Ranking nanobody variants against an MmcQ-like protein

The target, an MmcQ-like protein from Bacteroidota: MADIIQIQELCLSLPGVEECFPFDETTLVFKVSGKMFALIPLEKDPQMMVKCDPDLAEEWRLRFEEVEPAFHMNKKHWNSVILGGTLSWERVEKMLLHSYYLVVQGLPKRLRCTLTLPDSLADYAHPQL

The starting binder, a 121-residue nanobody: QVQLQESGGGLVQPGGSLRLSCAASGFTLDSGVLSWVRQAPGEGREWVSFILAKNDSTIYADSVKGRFTIARDNVKNTLYLLMDSLKSDDTAVYYCAKMEKTSGGRVRTYWGQGTQVTVSS

Co-folded model of the target and the binder:
Amino acid sequence: MADIIQIQELCLSLPGVEECFPFDETTLVFKVSGKMFALIPLEKDPQMMVKCDPDLAEEWRLRFEEVEPAFHMNKKHWNSVILGGTLSWERVEKMLLHSYYLVVQGLPKRLRCTLTLPDSLADYAHPQL
Amino acid sequence: QVQLQESGGGLVQPGGSLRLSCAASGFTLDSGVLSWVRQAPGEGREWVSFILAKNDSTIYADSVKGRFTIARDNVKNTLYLLMDSLKSDDTAVYYCAKMEKTSGGRVRTYWGQGTQVTVSS
Repeated sequence: MADIIQIQELCLSLPGVEECFPFDETTLVFKVSGKMFALIPLEKDPQMMVKCDPDLAEEWRLRFEEVEPAFHMNKKHWNSVILGGTLSWERVEKMLLHSYYLVVQGLPKRLRCTLTLPDSLADYAHPQL
Repeated sequence: QVQLQESGGGLVQPGGSLRLSCAASGFTLDSGVLSWVRQAPGEGREWVSFILAKNDSTIYADSVKGRFTIARDNVKNTLYLLMDSLKSDDTAVYYCAKMEKTSGGRVRTYWGQGTQVTVSS
């Protein structure tokens, strides 16, 4: 079962990740090399907001009721993923790691090269849900 | 001077109960995110519970849901962890923590020194 603490622990285990409150005192944000890849609004029903490939985002929103366009974020590239429903931890984990992958791939080469990335990260370019 | 000081740990048998206290001095527990974190021997730190200072909303790790309760007393400036139905897997050093936003938007975390909880028969 996916929960907020499990997501927090996964994020903090990833290379180059820092935890911050850039918007308010209760929206927990995870950044890699200064770029956001996951947000948890602690005051709302359990959910995470994560970046997604636009084609995959459209597919996942059709397949999963828990996946919606992200509120207050670029809806083409960001999903809100509602937790505590029928989504397995494995699916939530893959959605989270997909976001981390996308953000890392978008970093300048100088910054990306400072990260010790697992070879398996590339599996999350097109994760099988 | 800013401090968090835990107390209330000890040796307890499986199925027993403990109440941990975390007294804050030098700041108040009326803002930020307050939490309990534990570390078992040879393990990394594991987040146990959060409470939001703003509205007392609580979040628990699955491993402790239904057994542990986080609570805050602003008059005493103290954070609590009420632990029931303790198991050997709960053996750890328990830390309280306060996460708050710095002016740069980063999280600053203040940590206590920890209190030992040992669950054994």

Residues are numbered sequentially along each chain, not by an antibody scheme. All structures and binding effects here come from computation, not measurement.

The site spans a target helix bearing I4, I5, Q8 and E9, a strand and loop running from E18 to T26, and a loop from L42 to P46. Hydrophobic side chains sit among many acidic ones. In the starting model, the nanobody's framework meets the helix, CDR2 reaches from there to target L42 and E43, and CDR3 lies along target E18 to F21. Each trial mutates the baseline, meaning the best design so far.

1. L52P/S103P puts prolines into CDR2 and CDR3. L52 rests against target L42 and E43, while S103 has no lasting contact. In terms of predicted binding, the pair is a large improvement and becomes the baseline. The binder shifts: P52 and V33 meet target T26, and W47 leaves target Q8 and E9 for D3. P103 stays free of the target. Proline restricts the backbone and may steady the loops in this pose, but neither mutation can be credited alone.

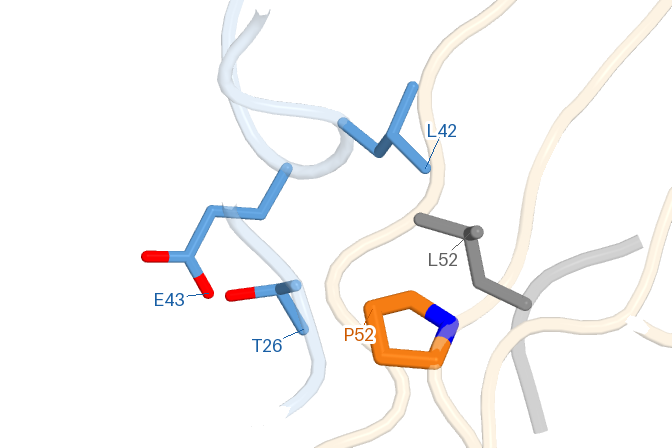
L52P beside target T26, L42 and E43, with the old side chain gray, the new one orange and target residues blue. The close-ups each come from a single predicted structure, whose polar contacts are dashed; the text goes by what most predictions agree on, which may be fewer bonds.

2. G105W/V107F enlarges two CDR3 residues. G105 and V107 form backbone-to-backbone hydrogen bonds with target F21 and E19 respectively, and V107 lies against target E19, C20 and F21. In summary, the prediction is a major setback, and the baseline stays. The variant cannot be placed reliably on the target. Closely paired backbones may leave too little room for two aromatic side chains.

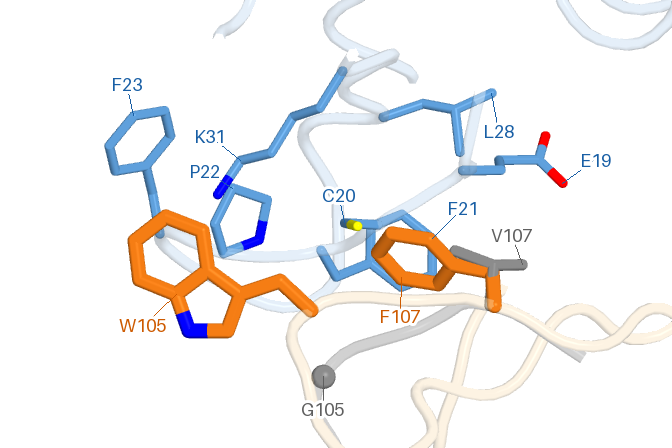
G105W/V107F laid onto the earlier pose, near target E19 to F23, L28 and K31.

3. I59Y/T109I alters CDR2 and CDR3. I59 touches target L42 and K44, whereas T109 has no regular partner. The bottom line is much poorer predicted binding, so neither mutation is kept. No dependable pose emerges, leaving no contacts to show whether the bulkier tyrosine or the loss of threonine's hydroxyl matters more.

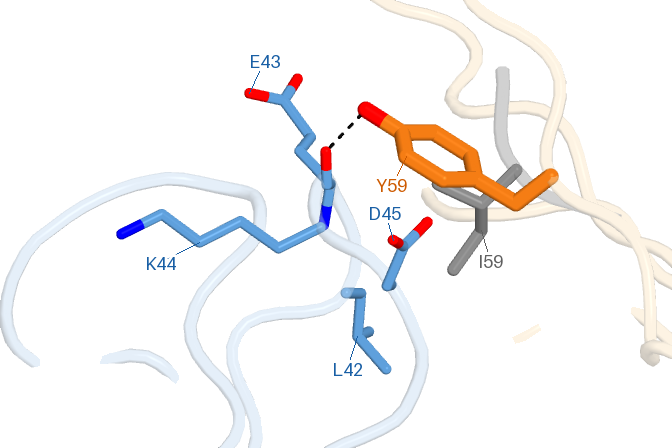
I59Y with target L42, E43, K44 and D45.

4. I59R/E100L adds a positive charge and removes a negative one. I59 sits against target L42 and K44, and E100 in CDR3 only grazes target F21. On assessment, the binder is predicted to underperform the baseline, which stands. R59 forms a salt bridge with target D45 and hydrogen-bonds to the backbone of E43, while L100 has no steady contact. Meanwhile, binder W47 loses target D3 and binder M99 loses target L42. Those losses may outweigh an attractive charge pair.

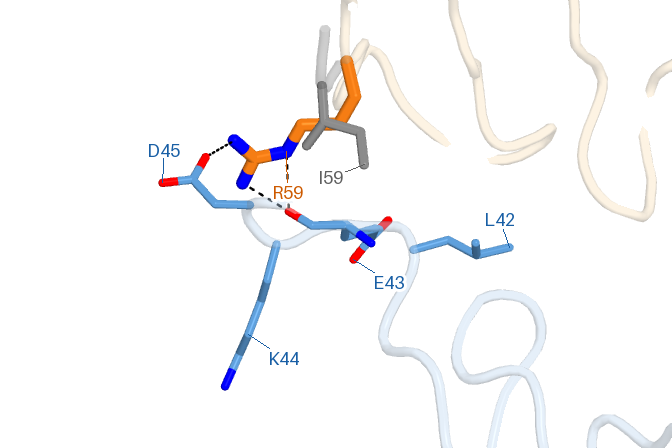
I59R beside the target loop from L42 to D45.

5. M99F/V107N changes two hydrophobic CDR3 residues. M99 contacts target F21, L28 and L42, and V107 lies along target E19 to F21. Carrying both, the binder is expected to bind far worse than the baseline and is set aside. Its placement is uncertain. A rigid ring may fit less easily than flexible methionine, or polar asparagine may be a poor neighbour for target F21.

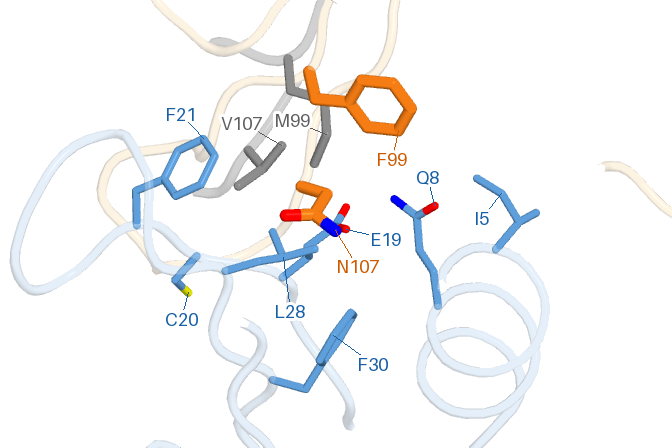
M99F/V107N laid onto the earlier pose, with target residues including E19, C20, F21 and L28.

6. F50W/T102G enlarges a CDR2 ring and removes a CDR3 side chain. F50 rests on target I4 and L42, while T102 makes no consistent contact. In terms of modelled binding, this is an improvement, and both mutations join the baseline. W50 keeps that packing and adds a hydrogen bond to the backbone of target L42, although binder W47 loses one to target D3. G102 remains out of contact. Tryptophan's ring NH, which phenylalanine lacks, plausibly helps, though its effect is not isolated.

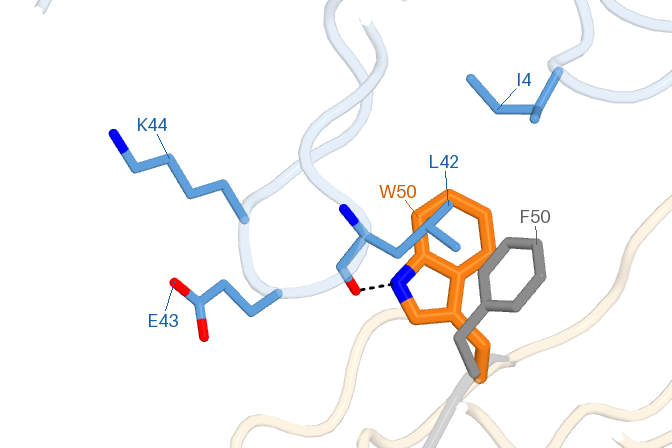
F50W with target I4, L42, E43 and K44.

7. G32Y/I59V adds bulk in CDR1 and trims CDR2. The G32 backbone hydrogen-bonds to target E25, and I59 now lies along target E43 to P46. The computed result is a large setback, leaving the baseline unchanged. With no trustworthy pose, crowding at position 32 and reduced packing at 59 are only possibilities.

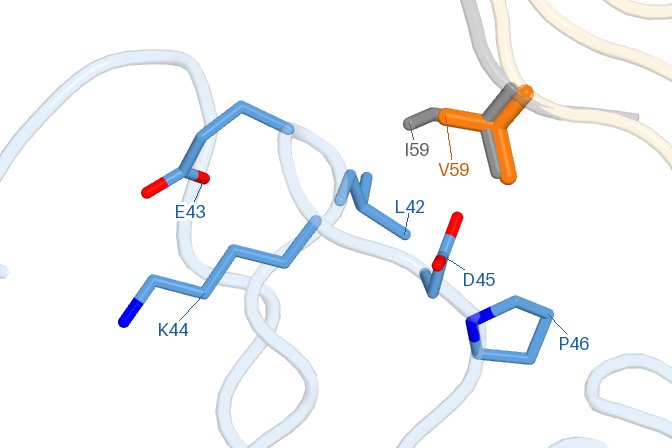
I59V beside target residues L42 to P46.

8. I59L/G105I reshapes the side chain facing target E43 to P46 and replaces the glycine bonded to the backbone of target F21. The bottom line is a prediction of much weaker binding, and the pair is dropped. L59 reaches only target E43 and K44. I105 keeps the backbone bond and touches target C20 and P22, but binder K101 loses its hydrogen bond to target F21. A side chain at 105 may disturb how the loop sits, even while adding contacts.

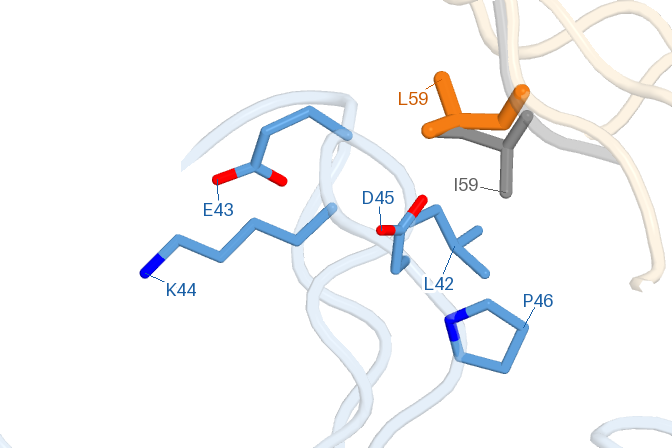
I59L with target L42, E43, K44, D45 and P46.

9. W50Q/V107W removes one tryptophan and introduces another. W50 covers target I4 and L42 and bonds to the latter's backbone, while V107 adjoins target E19 to F21. When assessed, the variant is predicted to fall far short of the baseline, which is retained. No clear binding arrangement appears. Lost aromatic packing at 50 or excess bulk at 107 could be responsible.

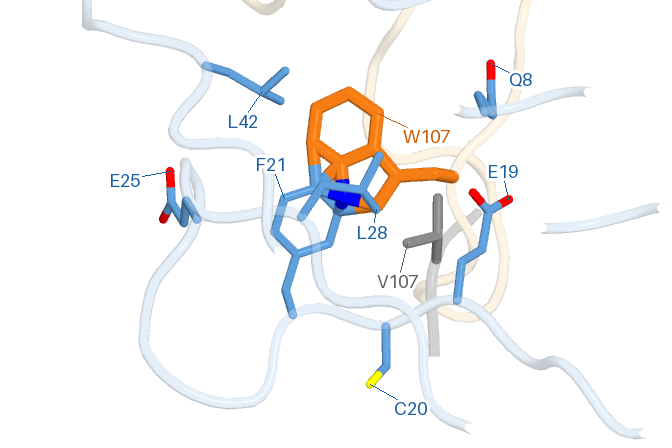
V107W among target residues including E19, C20, F21 and L28.

10. K54L/S57T changes two CDR2 residues. K54 forms a salt bridge with target E25, and S57 brushes target E43. Carrying these mutations, the binder is predicted to bind about as well as the baseline, which stays in place. L54 and T57 make only glancing contact with the same respective partners. The salt bridge seems dispensable here, perhaps because water competes for both charges.

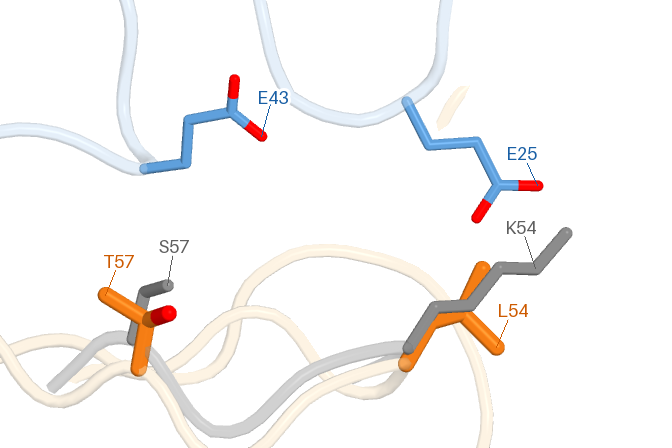
K54L/S57T with target E25 and E43.

11. S57Y/V107N puts a ring where S57 skims target E43 and an amide where V107 nestles against target E19 to F21. In terms of predicted binding, this is a long step backward and is not carried forward. The model finds no reliable pose. V107N also appears in trial 5, which suggests that 107 needs a nonpolar side chain, though both trials include another mutation.

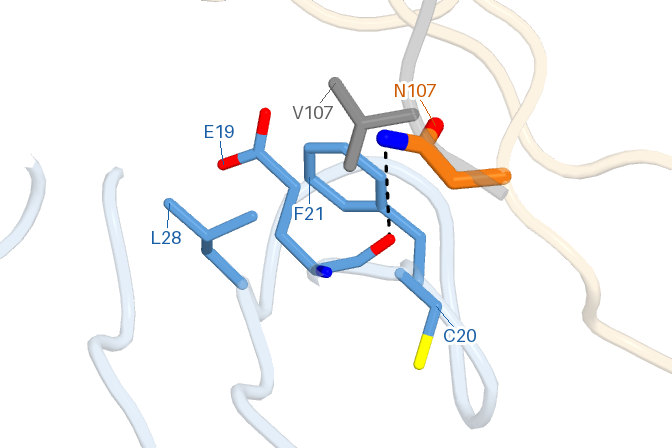
V107N with target E19, C20, F21 and L28.

12. N55L/T109H alters CDR2 and CDR3. N55 hydrogen-bonds to target E43, and T109 has no stable contact. In summary, the pair is a predicted improvement and enters the baseline. L55 lies against target E43 and H109 hydrogen-bonds to target E19, while binder M99 loses touch with target L28. Histidine may extend CDR3's hold on the strand, and leucine may suit the hydrocarbon part of glutamate. Either or both could account for the gain.

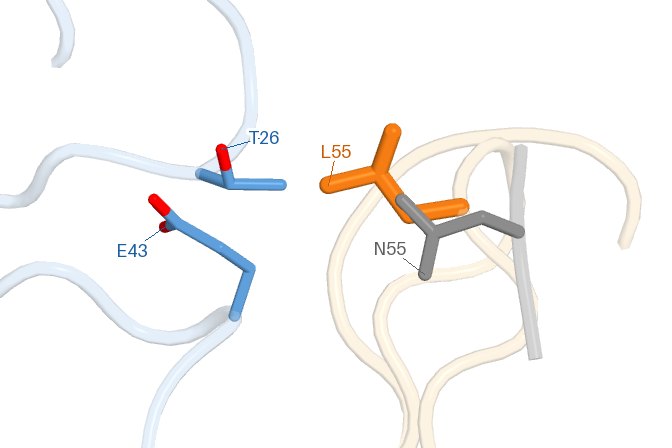
N55L with target T26 and E43.

13. G32A/G105N gives side chains to two glycines whose backbones bond to target E25 and F21 respectively. The bottom line is far poorer computed binding, so the baseline holds. N105 retains its backbone bond and touches target F21 and P22. However, binder A32 and K54 lose target E25, which binder K101 now meets, and P52 loses target T26. As in trial 8, extra packing at 105 accompanies losses elsewhere, suggesting that one or both glycines help the loops settle.

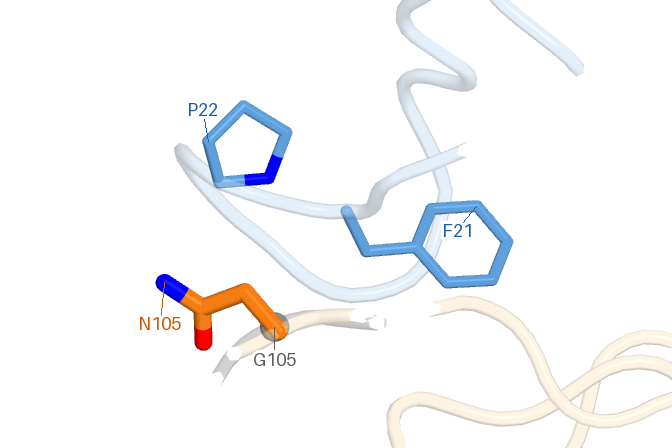
G105N with target F21 and P22.

14. W50E/I59V puts an acid where W50 meets target I4 and L42, and shortens I59, which now touches target E43 and K44. Carrying the pair, the binder is expected to bind far worse than the baseline and is discarded. Its position on the target is unresolved. Burying a charge against hydrophobic residues is probably costly, although I59V, shared with trial 7, may also contribute.

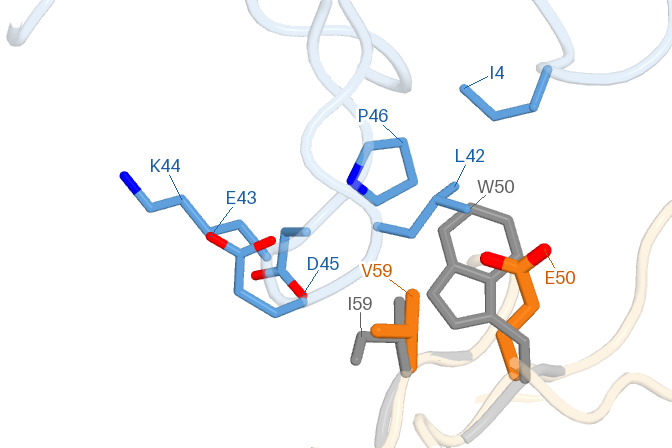
W50E/I59V laid onto the earlier pose, near target I4 and L42 to P46.

15. S57E/I59Y changes the CDR2 stretch where S57 lightly touches target E43 and I59 leans on target E43 and K44. On assessment, the binder is predicted to underperform the baseline, and neither mutation is adopted. Y59 keeps both contacts and hydrogen-bonds to the backbone of target E43, a residue that E57 scarcely reaches. Binder W50 shifts its packing from target L42 to P46, and W47 does the reverse. That rearrangement, or repulsion between the glutamates, may outweigh the new bond.

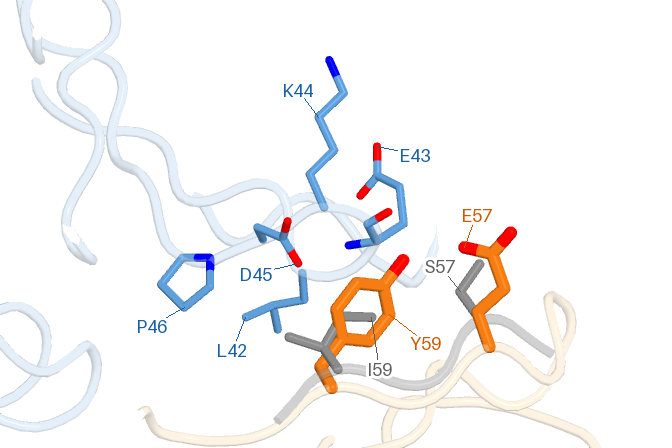
S57E/I59Y beside the target loop from L42 to P46.

16. P52Y/M99I replaces the CDR2 proline against target T26 and E43 and the CDR3 methionine against target F21. In terms of modelled binding, it is a large step backward, and the baseline remains. Y52 adds a hydrogen bond to target E25, and I99 reaches target L28 and L42 as well as F21. Yet binder V33 and L55 lose target T26 and E43 respectively, and R106 loses its salt bridge to target E18. The local gains may come at the expense of the wider fit.

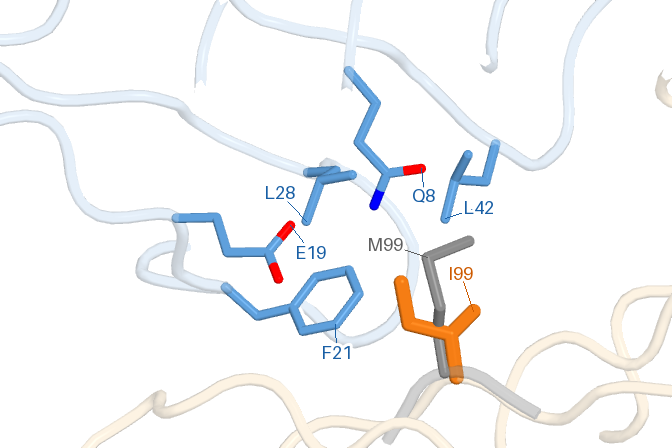
M99I with target Q8, E19, F21, L28 and L42.

The best design is the one from trial 12, carrying F50W/L52P/N55L/T102G/S103P/T109H. It has a confidently modelled interface and is predicted to bind far better than the start.

Its sequence: QVQLQESGGGLVQPGGSLRLSCAASGFTLDSGVLSWVRQAPGEGREWVSWIPAKLDSTIYADSVKGRFTIARDNVKNTLYLLMDSLKSDDTAVYYCAKMEKGPGGRVRHYWGQGTQVTVSS

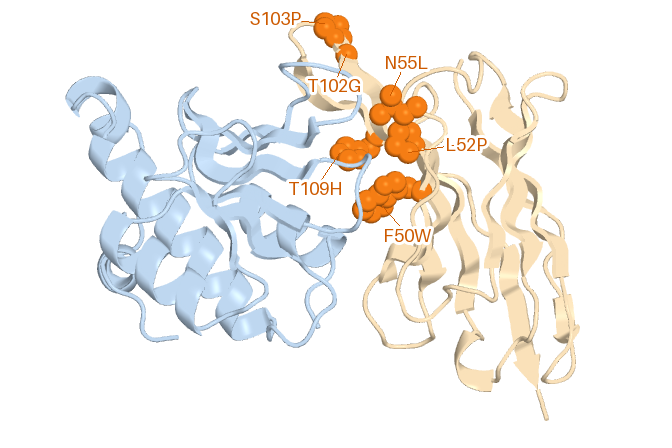
The final complex, with the target pale blue, the binder pale orange and side chains that differ from the start as orange spheres.

Against this target, the predictions favor a CDR3 that pairs its backbone with target E19 and F21, with glycine at 105 and a compact, nonpolar valine at 107. Around these, binder M99 and K101 cover target F21, while R106 and H109 supply a positive charge and a hydrogen bond for target E18 and E19. In CDR2, they favor tryptophan at 50 for both packing and hydrogen bonding at target L42, with proline at 52 and aliphatic L55 and I59 around target E43. Binder G32 and V33 meet target E25 and T26. In the framework, V37, R45 and W47 surround target I5, and R45 pairs with target E9.

Because the mutations come in pairs, each preference is an inference. The predictions argue against bulky or polar residues at 107, glutamine or glutamate at 50, and side chains at 32 or 105. Every variant replacing I59 also fares worse, whereas K54L/S57T is tolerated. A new hydrogen bond or salt bridge is best judged alongside what the rest of the interface gives up.